The target is a PqqD family protein from a Nitrososphaerota archaeon.

Target sequence: MSVGADYQLSAASSKVALSSRHVKVREEKRGTVIFDTLNEKVYTINETGASILKLLLSGNTLDGTARILAQDYNSDEAAVRSDVIQFVDELAARSLVDKVPAT

Starting nanobody, numbered sequentially along the chain like the target: QVQLVESGGGLVQPGGRLRLSCAASGFAFFLSDIQWYRQSPGTERELVAAIRAGGGSTDYGDSVKGRFTISRDNAKTTVYLEMNSLKPEDTATYYCSAERFIRTYWGRGTQVTVSS

The two are predicted to dock like this:
Amino acid sequence: MSVGADYQLSAASSKVALSSRHVKVREEKRGTVIFDTLNEKVYTINETGASILKLLLSGNTLDGTARILAQDYNSDEAAVRSDVIQFVDELAARSLVDKVPAT
Amino acid sequence: QVQLVESGGGLVQPGGRLRLSCAASGFAFFLSDIQWYRQSPGTERELVAAIRAGGGSTDYGDSVKGRFTISRDNAKTTVYLEMNSLKPEDTATYYCSAERFIRTYWGRGTQVTVSS
């Protein structure tokens, strides 16, 4: 197993899971609300963030999510991937999701 | 570092036109909804126009519908507001805002003055 190249691919080929059972997700008409019931915090995300989260929680990797969204928006996949990674990092920084290996 | 920089404001006569620009950097622009708001002294900040991520749907405030057009250029990470048939009532500071997740980012605003 190589470390450098596999690390970069593994980060983008990761999946996402909610960090704990205390994190709840509720779809709204124009986005999604994330509840952290343990720390009593509420986060709102727009429709695009909700689409990213839905694809990730359905079992898509970050790469797969970026590919689907780039097609849907007719946009550059690399730019969409960068945005997906940043979004996931923002959620992880708040202990809402964890990156997990793909099976 | 997040930046939203508005430009294109100025003094214009009634019936005139202006094009405002909002140049964005330092955040996930492609996945962000962008809005234009305006505020006159002594009034509440009012939504003028909104454009969803990825060149998505647009919405307009009732007072500007049919006169203003919002658009976005993802390659330039810039949002525009074309303002036509300007009225004295459109005089305000115009703010660009961006939102996606957790945070709403605001620019400093650009002044539009419509006066004889």

All structures and outcomes below were computed from predicted models of the interface, and none was measured.

## Trial 1: F27->L/F29->G

F27->L/F29->G left the modelled interaction about the same, and the starting design was kept. Both CDR1 phenylalanines had only grazed the target, F27 at Q86 and F29 at D83. L27 brushed target D83, and G29 made no steady contact. Binder R100 also traded its salt bridge with target E90 for one with D83. Neither ring appeared to contribute much.

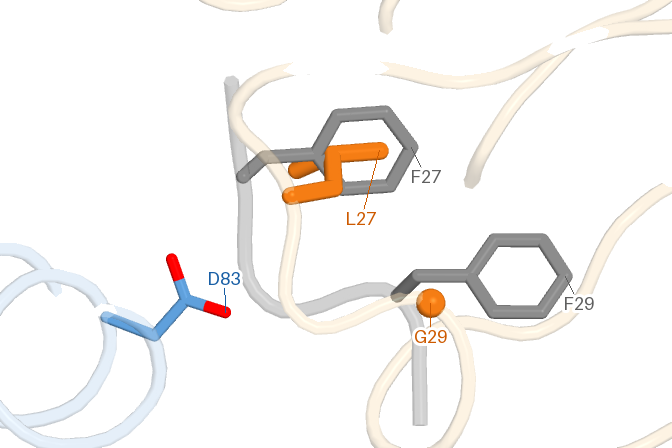
F27->L/F29->G near target D83, with the old binder laid onto the new pose, old side chains in gray, new ones in orange and target residues in blue. Each close-up shows one of several predicted models, with close polar atoms joined by dashes; the text counts only contacts that most of the models share.

## Trial 2: F30->R

The calculation favored F30->R, which became the best design so far. In CDR1, F30 had packed on target A79 and D83. R30 instead lay against target N74 and S75 and hydrogen-bonded to the N74 backbone. The pose shifted, and binder A28 took over the packing on A79 and the backbone hydrogen bond to D83, while also meeting V80. Arginine's long, polar side chain plausibly suited the target loop, though the gain may have come partly from the repositioning.

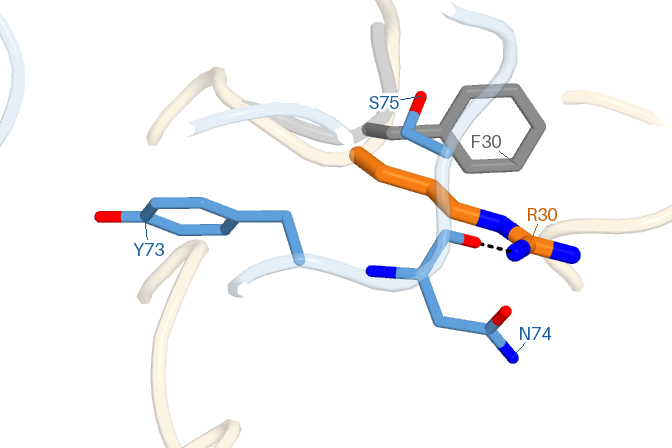
F30->R beside target Y73, N74 and S75, with the old binder laid onto the new pose.

## Trial 3: A28->L

With A28->L, the modelled interaction got weaker, and the mutation was dropped. The larger CDR1 side chain still packed on target V80 and D83, but lost alanine's contact with A79 and its backbone hydrogen bond to D83. Binder L31 and I102 lost some packing too. In this setting, leucine seemed to disturb how the surrounding loops sat.

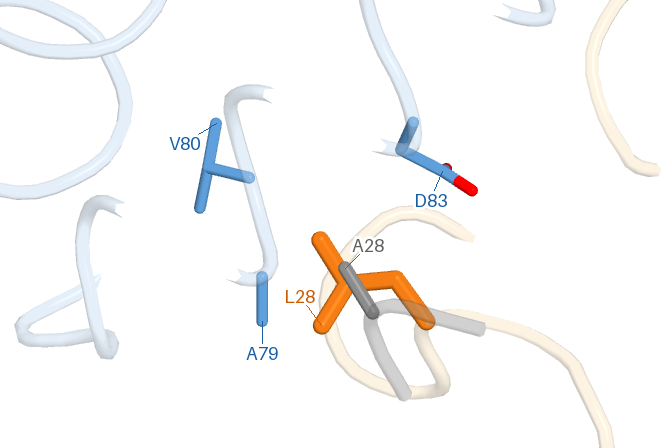
A28->L with target A79, V80 and D83.

## Trial 4: L31->F/I102->T

L31->F/I102->T was disfavored by the calculation and set aside. In CDR1, F31 kept leucine's backbone hydrogen bond to target T48 and its contact with Y73, while trading V80 for packing on T48 and L69. In CDR3, I102 had covered target Y43, I45, F87, E90 and R94, whereas the smaller, polar T102 only hydrogen-bonded to E90. That lost hydrophobic contact was a likely cost, although the mutations were not separated.

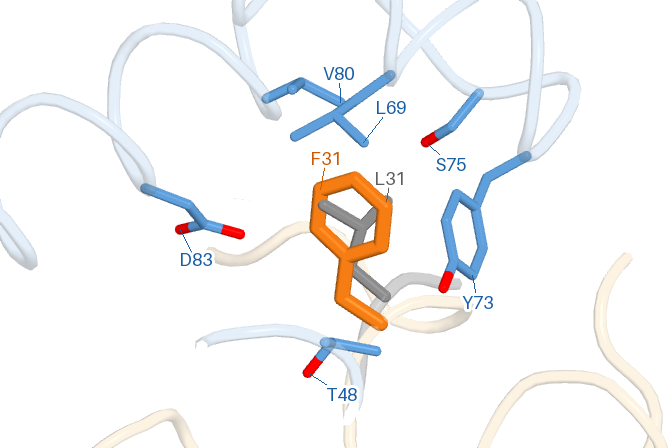
L31->F among target T48, L69, Y73, S75, V80 and D83.

## Trial 5: G55->D/R103->N

G55->D/R103->N made no appreciable difference to the modelled interaction, and neither mutation was adopted. In CDR2, D55 formed a salt bridge with target R30 where glycine had no steady contact. In CDR3, R103 had packed on target E90 near the like-charged R94, and N103 hydrogen-bonded to both. The contacts looked more complementary and did not explain the lack of gain.

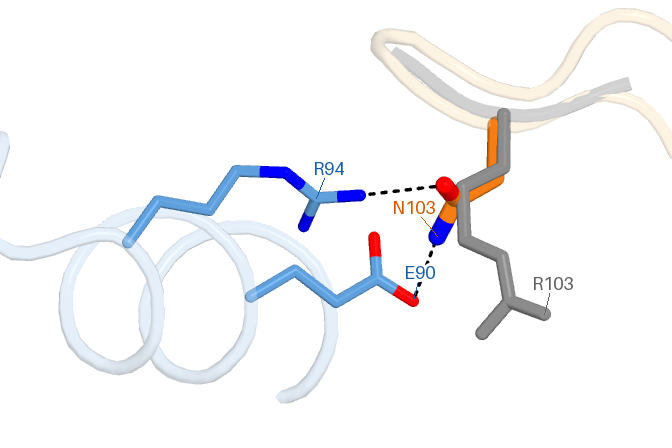
R103->N beside target E90 and R94.

## Trial 6: E99->F/R100->H/F101->H

The modelled interaction became much stronger with E99->F/R100->H/F101->H, and this CDR3 variant became the best design so far. F99 kept glutamate's backbone hydrogen bond to target N46 and added packing on T44, I45 and N46. H100 hydrogen-bonded to target D83, replacing arginine's salt bridge there and giving up its bond to Q86.

H101 preserved phenylalanine's backbone pairing with target N46 and its packing on T48, G49, I52, D83 and F87. It added hydrogen bonds to T48, D83 and the G49 backbone. Histidine offers a flat ring with polar nitrogens, which seemed to suit this partly polar pocket, but credit could not be divided among the three mutations.

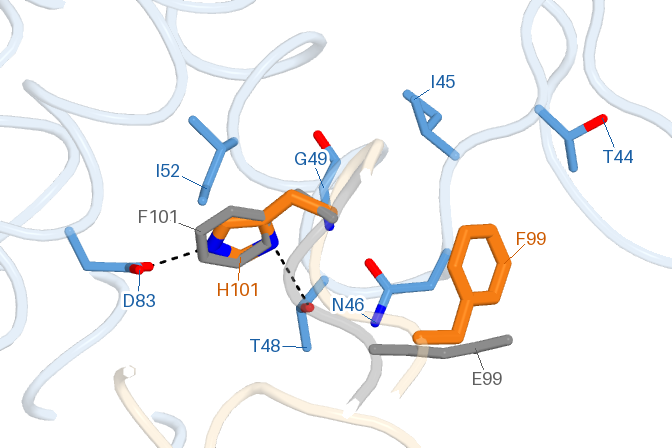
F101->H and E99->F with target T44, I45, N46, T48, G49, I52 and D83.

## Trial 7: R52->Y

R52->Y was roughly neutral in the calculation and was not carried forward. This CDR2 position gave up a salt bridge with target E47 and packed on target R30 instead, while binder S57 gained a hydrogen bond to that same arginine. The salt bridge was apparently replaceable.

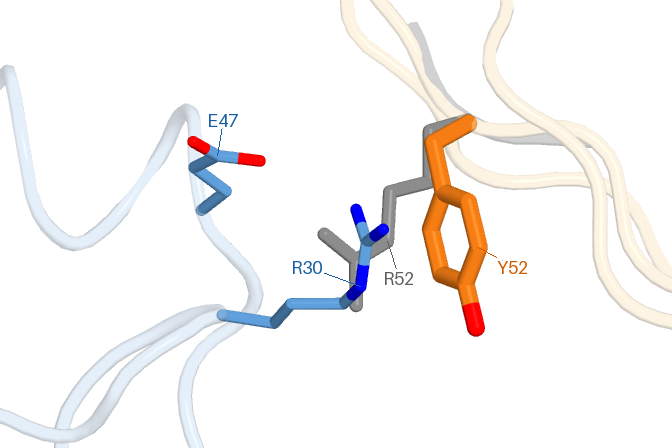
R52->Y near target R30 and E47.

## Trial 8: S32->T/G54->M/F99->L

S32->T/G54->M/F99->L weakened the modelled interaction and was discarded. T32 in CDR1, like serine, hardly reached target N46. M54 in CDR2 packed on target T48 and Y73, where glycine had only skimmed Y73. L99 held on to target N46 but lost the ring's packing on T44 and I45. Uncovering that strand may have outweighed methionine's new contacts.

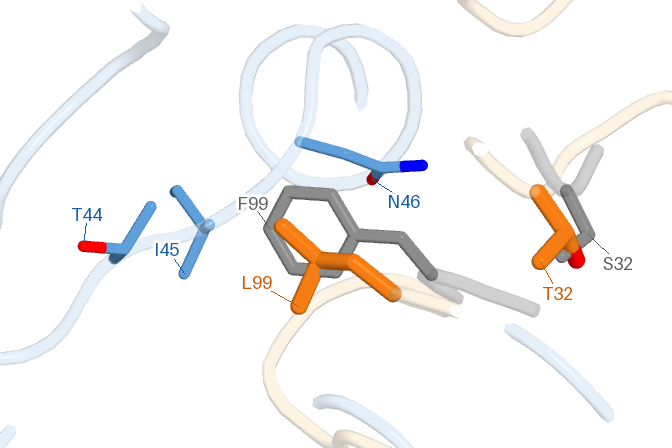
F99->L and S32->T with target T44, I45 and N46.

## Trial 9: R30->M/F99->I

The calculation disfavored R30->M/F99->I, so the best design so far stood. Binder M30 lost arginine's hydrogen bond to the target N74 backbone, which methionine's side chain cannot donate, and only brushed Y73 and S75. I99, like leucine before it, kept target N46 without covering T44 or I45. Either loss could have accounted for the result.

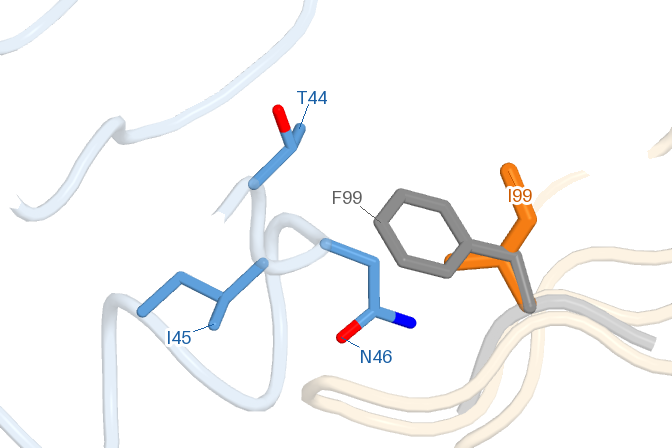
F99->I against target T44, I45 and N46.

## Trial 10: L31->F/R52->Y

Little changed in the modelled interaction with L31->F/R52->Y, and the pair was not kept. F31 retained leucine's backbone hydrogen bonds and packing on target T48, Y73 and V80, and added D83. Y52 again exchanged target E47 for target R30. Since R52->Y alone had been neutral, position 31 appeared to tolerate a ring, pointing further toward I102->T as the cost in trial 4.

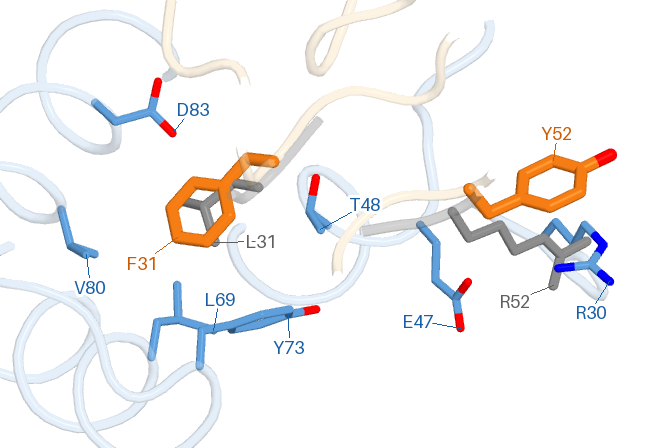
L31->F/R52->Y with target R30, E47, T48, L69, Y73, V80 and D83.

## Trial 11: R30->K/L31->A

R30->K/L31->A gave a weaker modelled interaction and was dropped. Binder K30 kept the positive charge but hydrogen-bonded to target S75 instead of the N74 backbone. A31 preserved the backbone bonds to target N46 and T48 but was too short to pack on Y73 and V80. Binder H101 also lost its bonds to target T48 and G49, hinting that CDR1 helped seat CDR3.

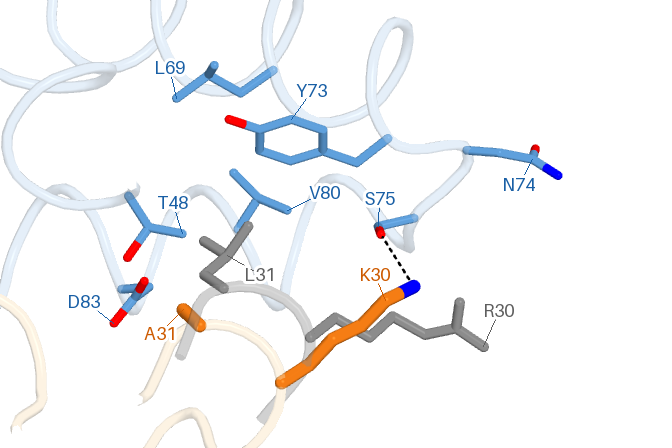
L31->A/R30->K with target T48, L69, Y73, N74, S75, V80 and D83.

## Trial 12: R30->F/G54->R/H101->R

R30->F/G54->R/H101->R was disfavored in the model and went no further. Binder F30 packed on target S75 and V80 but lost the hydrogen bond to N74. R54 gained a salt bridge with target D72 and packed on Y73. R101 formed salt bridges with target D83 and E90, but no longer contacted T48, G49 or I52. The new charge pairs apparently did not make up for what was lost.

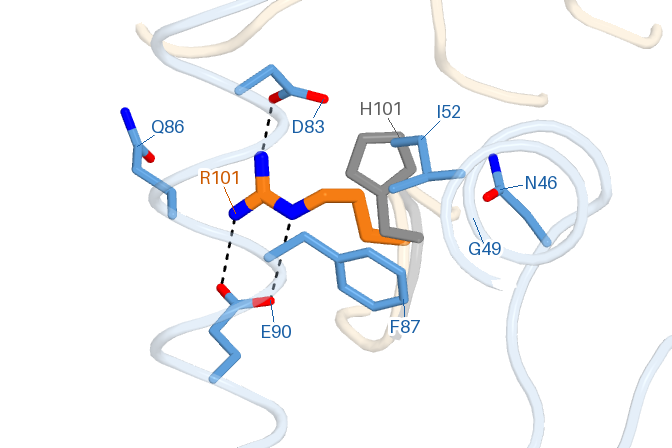
H101->R with target N46, G49, I52, D83, Q86, F87 and E90.

## Trial 13: F99->Y/I102->M

The modelled interaction weakened with F99->Y/I102->M, and both were left behind. Y99 hydrogen-bonded to target T44 in place of packing on it, and still lay on I45 and N46. M102 kept isoleucine's packing partners and added target L91. Binder L31 lost its backbone bond to target N46, and binder R52 came close to the like-charged target R30. These modest changes did not clearly explain the decline.

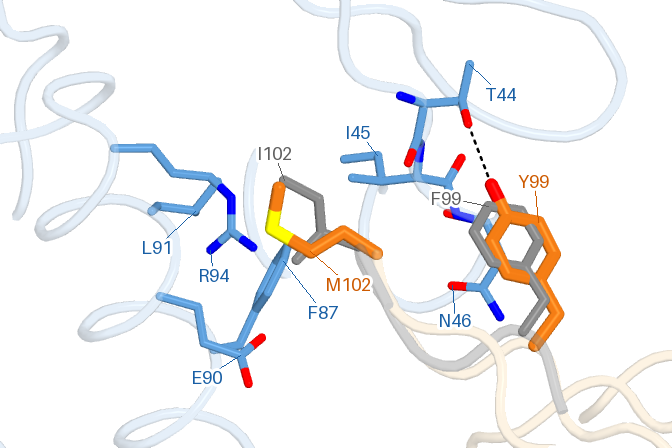
I102->M/F99->Y with target T44, I45, N46, F87, E90, L91 and R94.

## Trial 14: H101->R

On its own, H101->R made the modelled interaction much weaker and was not adopted. Arginine kept the backbone bonds to target N46, packed on G49, I52, D83 and F87, and formed a salt bridge with D83. However, it lost histidine's contacts with T48 and the hydrogen bond to the G49 backbone. The pocket seemed to prefer a compact ring to a long, charged chain, even with an acidic residue alongside.

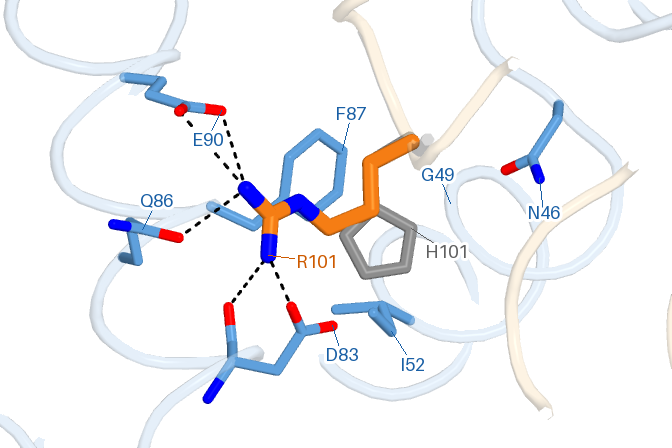
H101->R alone, among target N46, G49, I52, D83, Q86, F87 and E90.

## Trial 15: R52->S/F99->S

The calculation strongly disfavored R52->S/F99->S, leaving the best design so far unchanged. S52 lost the salt bridge with target E47 and, unlike tyrosine, found no substitute contact. S99 kept only the backbone hydrogen bond to target N46, with no packing on T44, I45 or N46. Serine was probably too small to cover the surface at one or both sites.

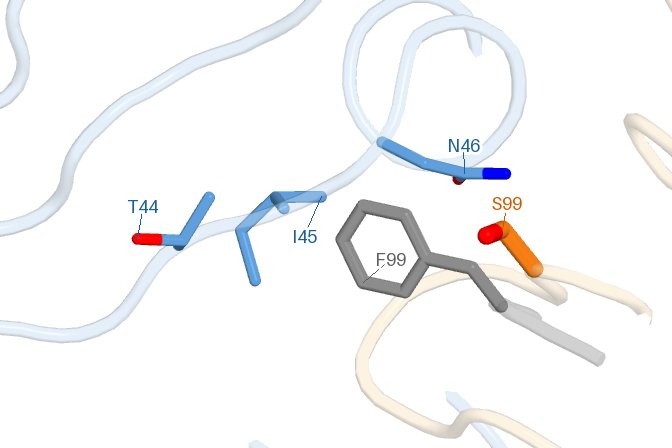
F99->S facing target T44, I45 and N46.

## Trial 16: A28->L/G55->D

A28->L/G55->D strengthened the modelled interaction and became the best design so far. A28 had been packing only on target D83 since the CDR3 changes, and L28 reached A79 and V80 as well. D55 again formed a salt bridge with target R30, where glycine had no steady contact. Binder R30 moved its packing from target S75 to Y73.

Neither mutation had brought a gain in its earlier trial. Leucine may now have had space to fill, where before it had displaced a well-seated alanine, but its share could not be separated from that of D55.

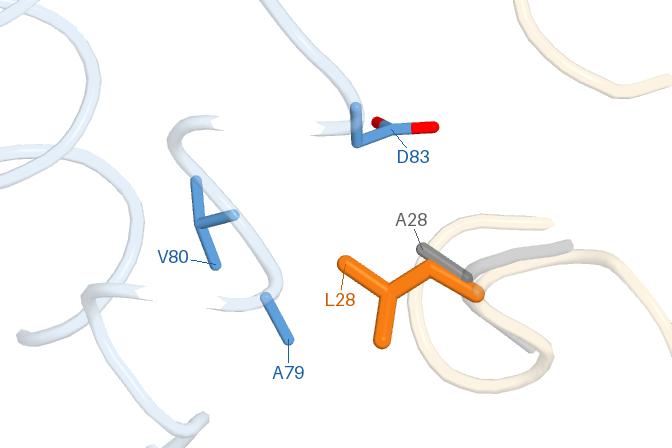
A28->L in the presence of G55->D, with target A79, V80 and D83.

## Trial 17: D33->Y/H100->E/I102->Q

D33->Y/H100->E/I102->Q was heavily disfavored by the calculation and discarded. The variant could not be placed reliably on the target, so its contacts were unknown. Previously, D33 in CDR1 had packed on target N46, H100 had hydrogen-bonded to D83, and I102 had covered Y43, I45, F87 and R94. Added bulk at 33, an acid near target D83 and a polar group at 102 were all possible causes.

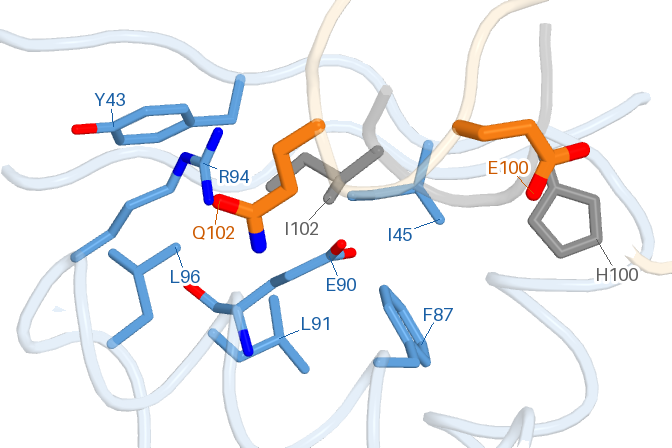
I102->Q and H100->E laid onto the earlier design's pose, with target Y43, I45, F87, E90, L91, R94 and L96.

## Trial 18: G54->A/R103->P

With G54->A/R103->P, the modelled interaction was far weaker, and the pair was dropped. A54 packed on target E47, whereas glycine had grazed Y73. P103 lost arginine's packing on target E90, making only slight contact with E90 and R94. The pose shifted, and binder L28 came away from target A79 and V80. Both mutations restrict the backbone, so either might have reshaped its loop.

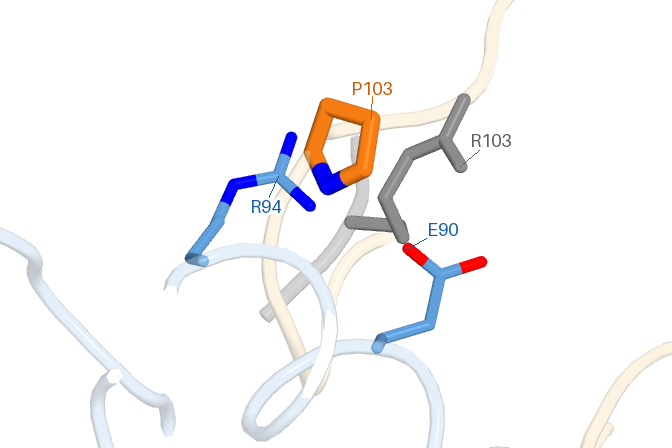
R103->P beside target E90 and R94.

## Trial 19: I102->Q

I102->Q alone greatly weakened the modelled interaction and was not kept. Again no reliable pose emerged, so glutamine's contacts could not be described. Isoleucine had packed on target Y43, I45, F87 and R94, a largely nonpolar patch where an amide would probably be poorly accommodated. This mutation was enough to reproduce the outcome of trial 17, leaving the effects of D33->Y and H100->E unknown.

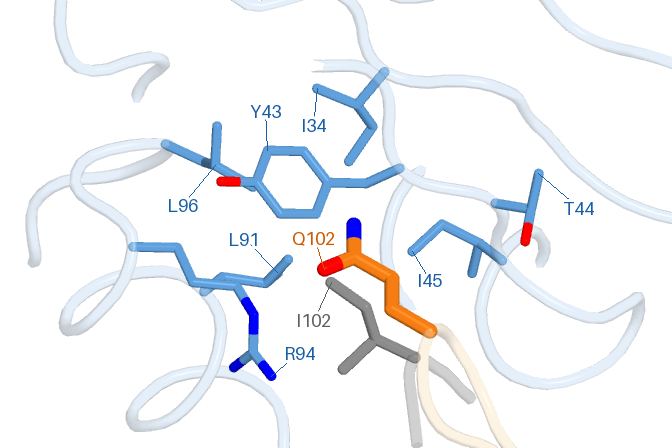
I102->Q laid onto the earlier design's pose, with target I34, Y43, T44, I45, L91, R94 and L96.

## The overall best design

The best design came from trial 16 and carried A28->L/F30->R/G55->D/E99->F/R100->H/F101->H. Its interface was predicted with confidence, and its modelled interaction was much stronger than that of the starting nanobody.

Final sequence: QVQLVESGGGLVQPGGRLRLSCAASGFLFRLSDIQWYRQSPGTERELVAAIRAGDGSTDYGDSVKGRFTISRDNAKTTVYLEMNSLKPEDTATYYCSAFHHIRTYWGRGTQVTVSS

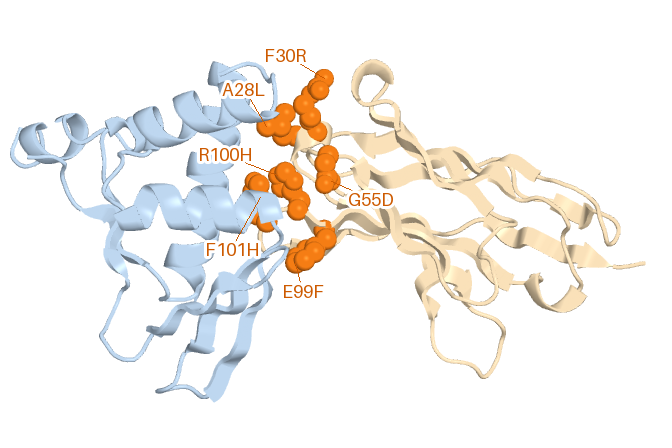
The final complex, with the target in pale blue, the binder in pale orange and side chains that differ from the start as orange spheres.

## What the predictions favor

CDR3 carried the core of the modelled interface, with backbone hydrogen bonds to target N46. The predictions favored phenylalanine at binder 99 over target T44 and I45, and histidine at 101 between target T48, G49, I52, D83 and F87. They also favored isoleucine at 102 on the patch around target Y43, I45 and F87. H100 supplied a hydrogen bond to target D83, though its own contribution was never isolated.

In CDR1, the preferred residues were arginine at 30, near target Y73 to S75, and a sizeable hydrophobic side chain at 31, against target T48 and Y73. Leucine at 28, on target A79 and V80, was favored only with the revised CDR3 and with D55 pairing with target R30. Binder 52 accepted arginine or tyrosine.

The clearest things to avoid were arginine at 101 and glutamine at 102, each strongly disfavored alone. Variants that replaced F99, shortened L31, replaced G54 or put proline at 103 also fared worse, always alongside other mutations. Extra salt bridges did not reliably help, and the predictions generally favored keeping close packing while adding polar contacts around it.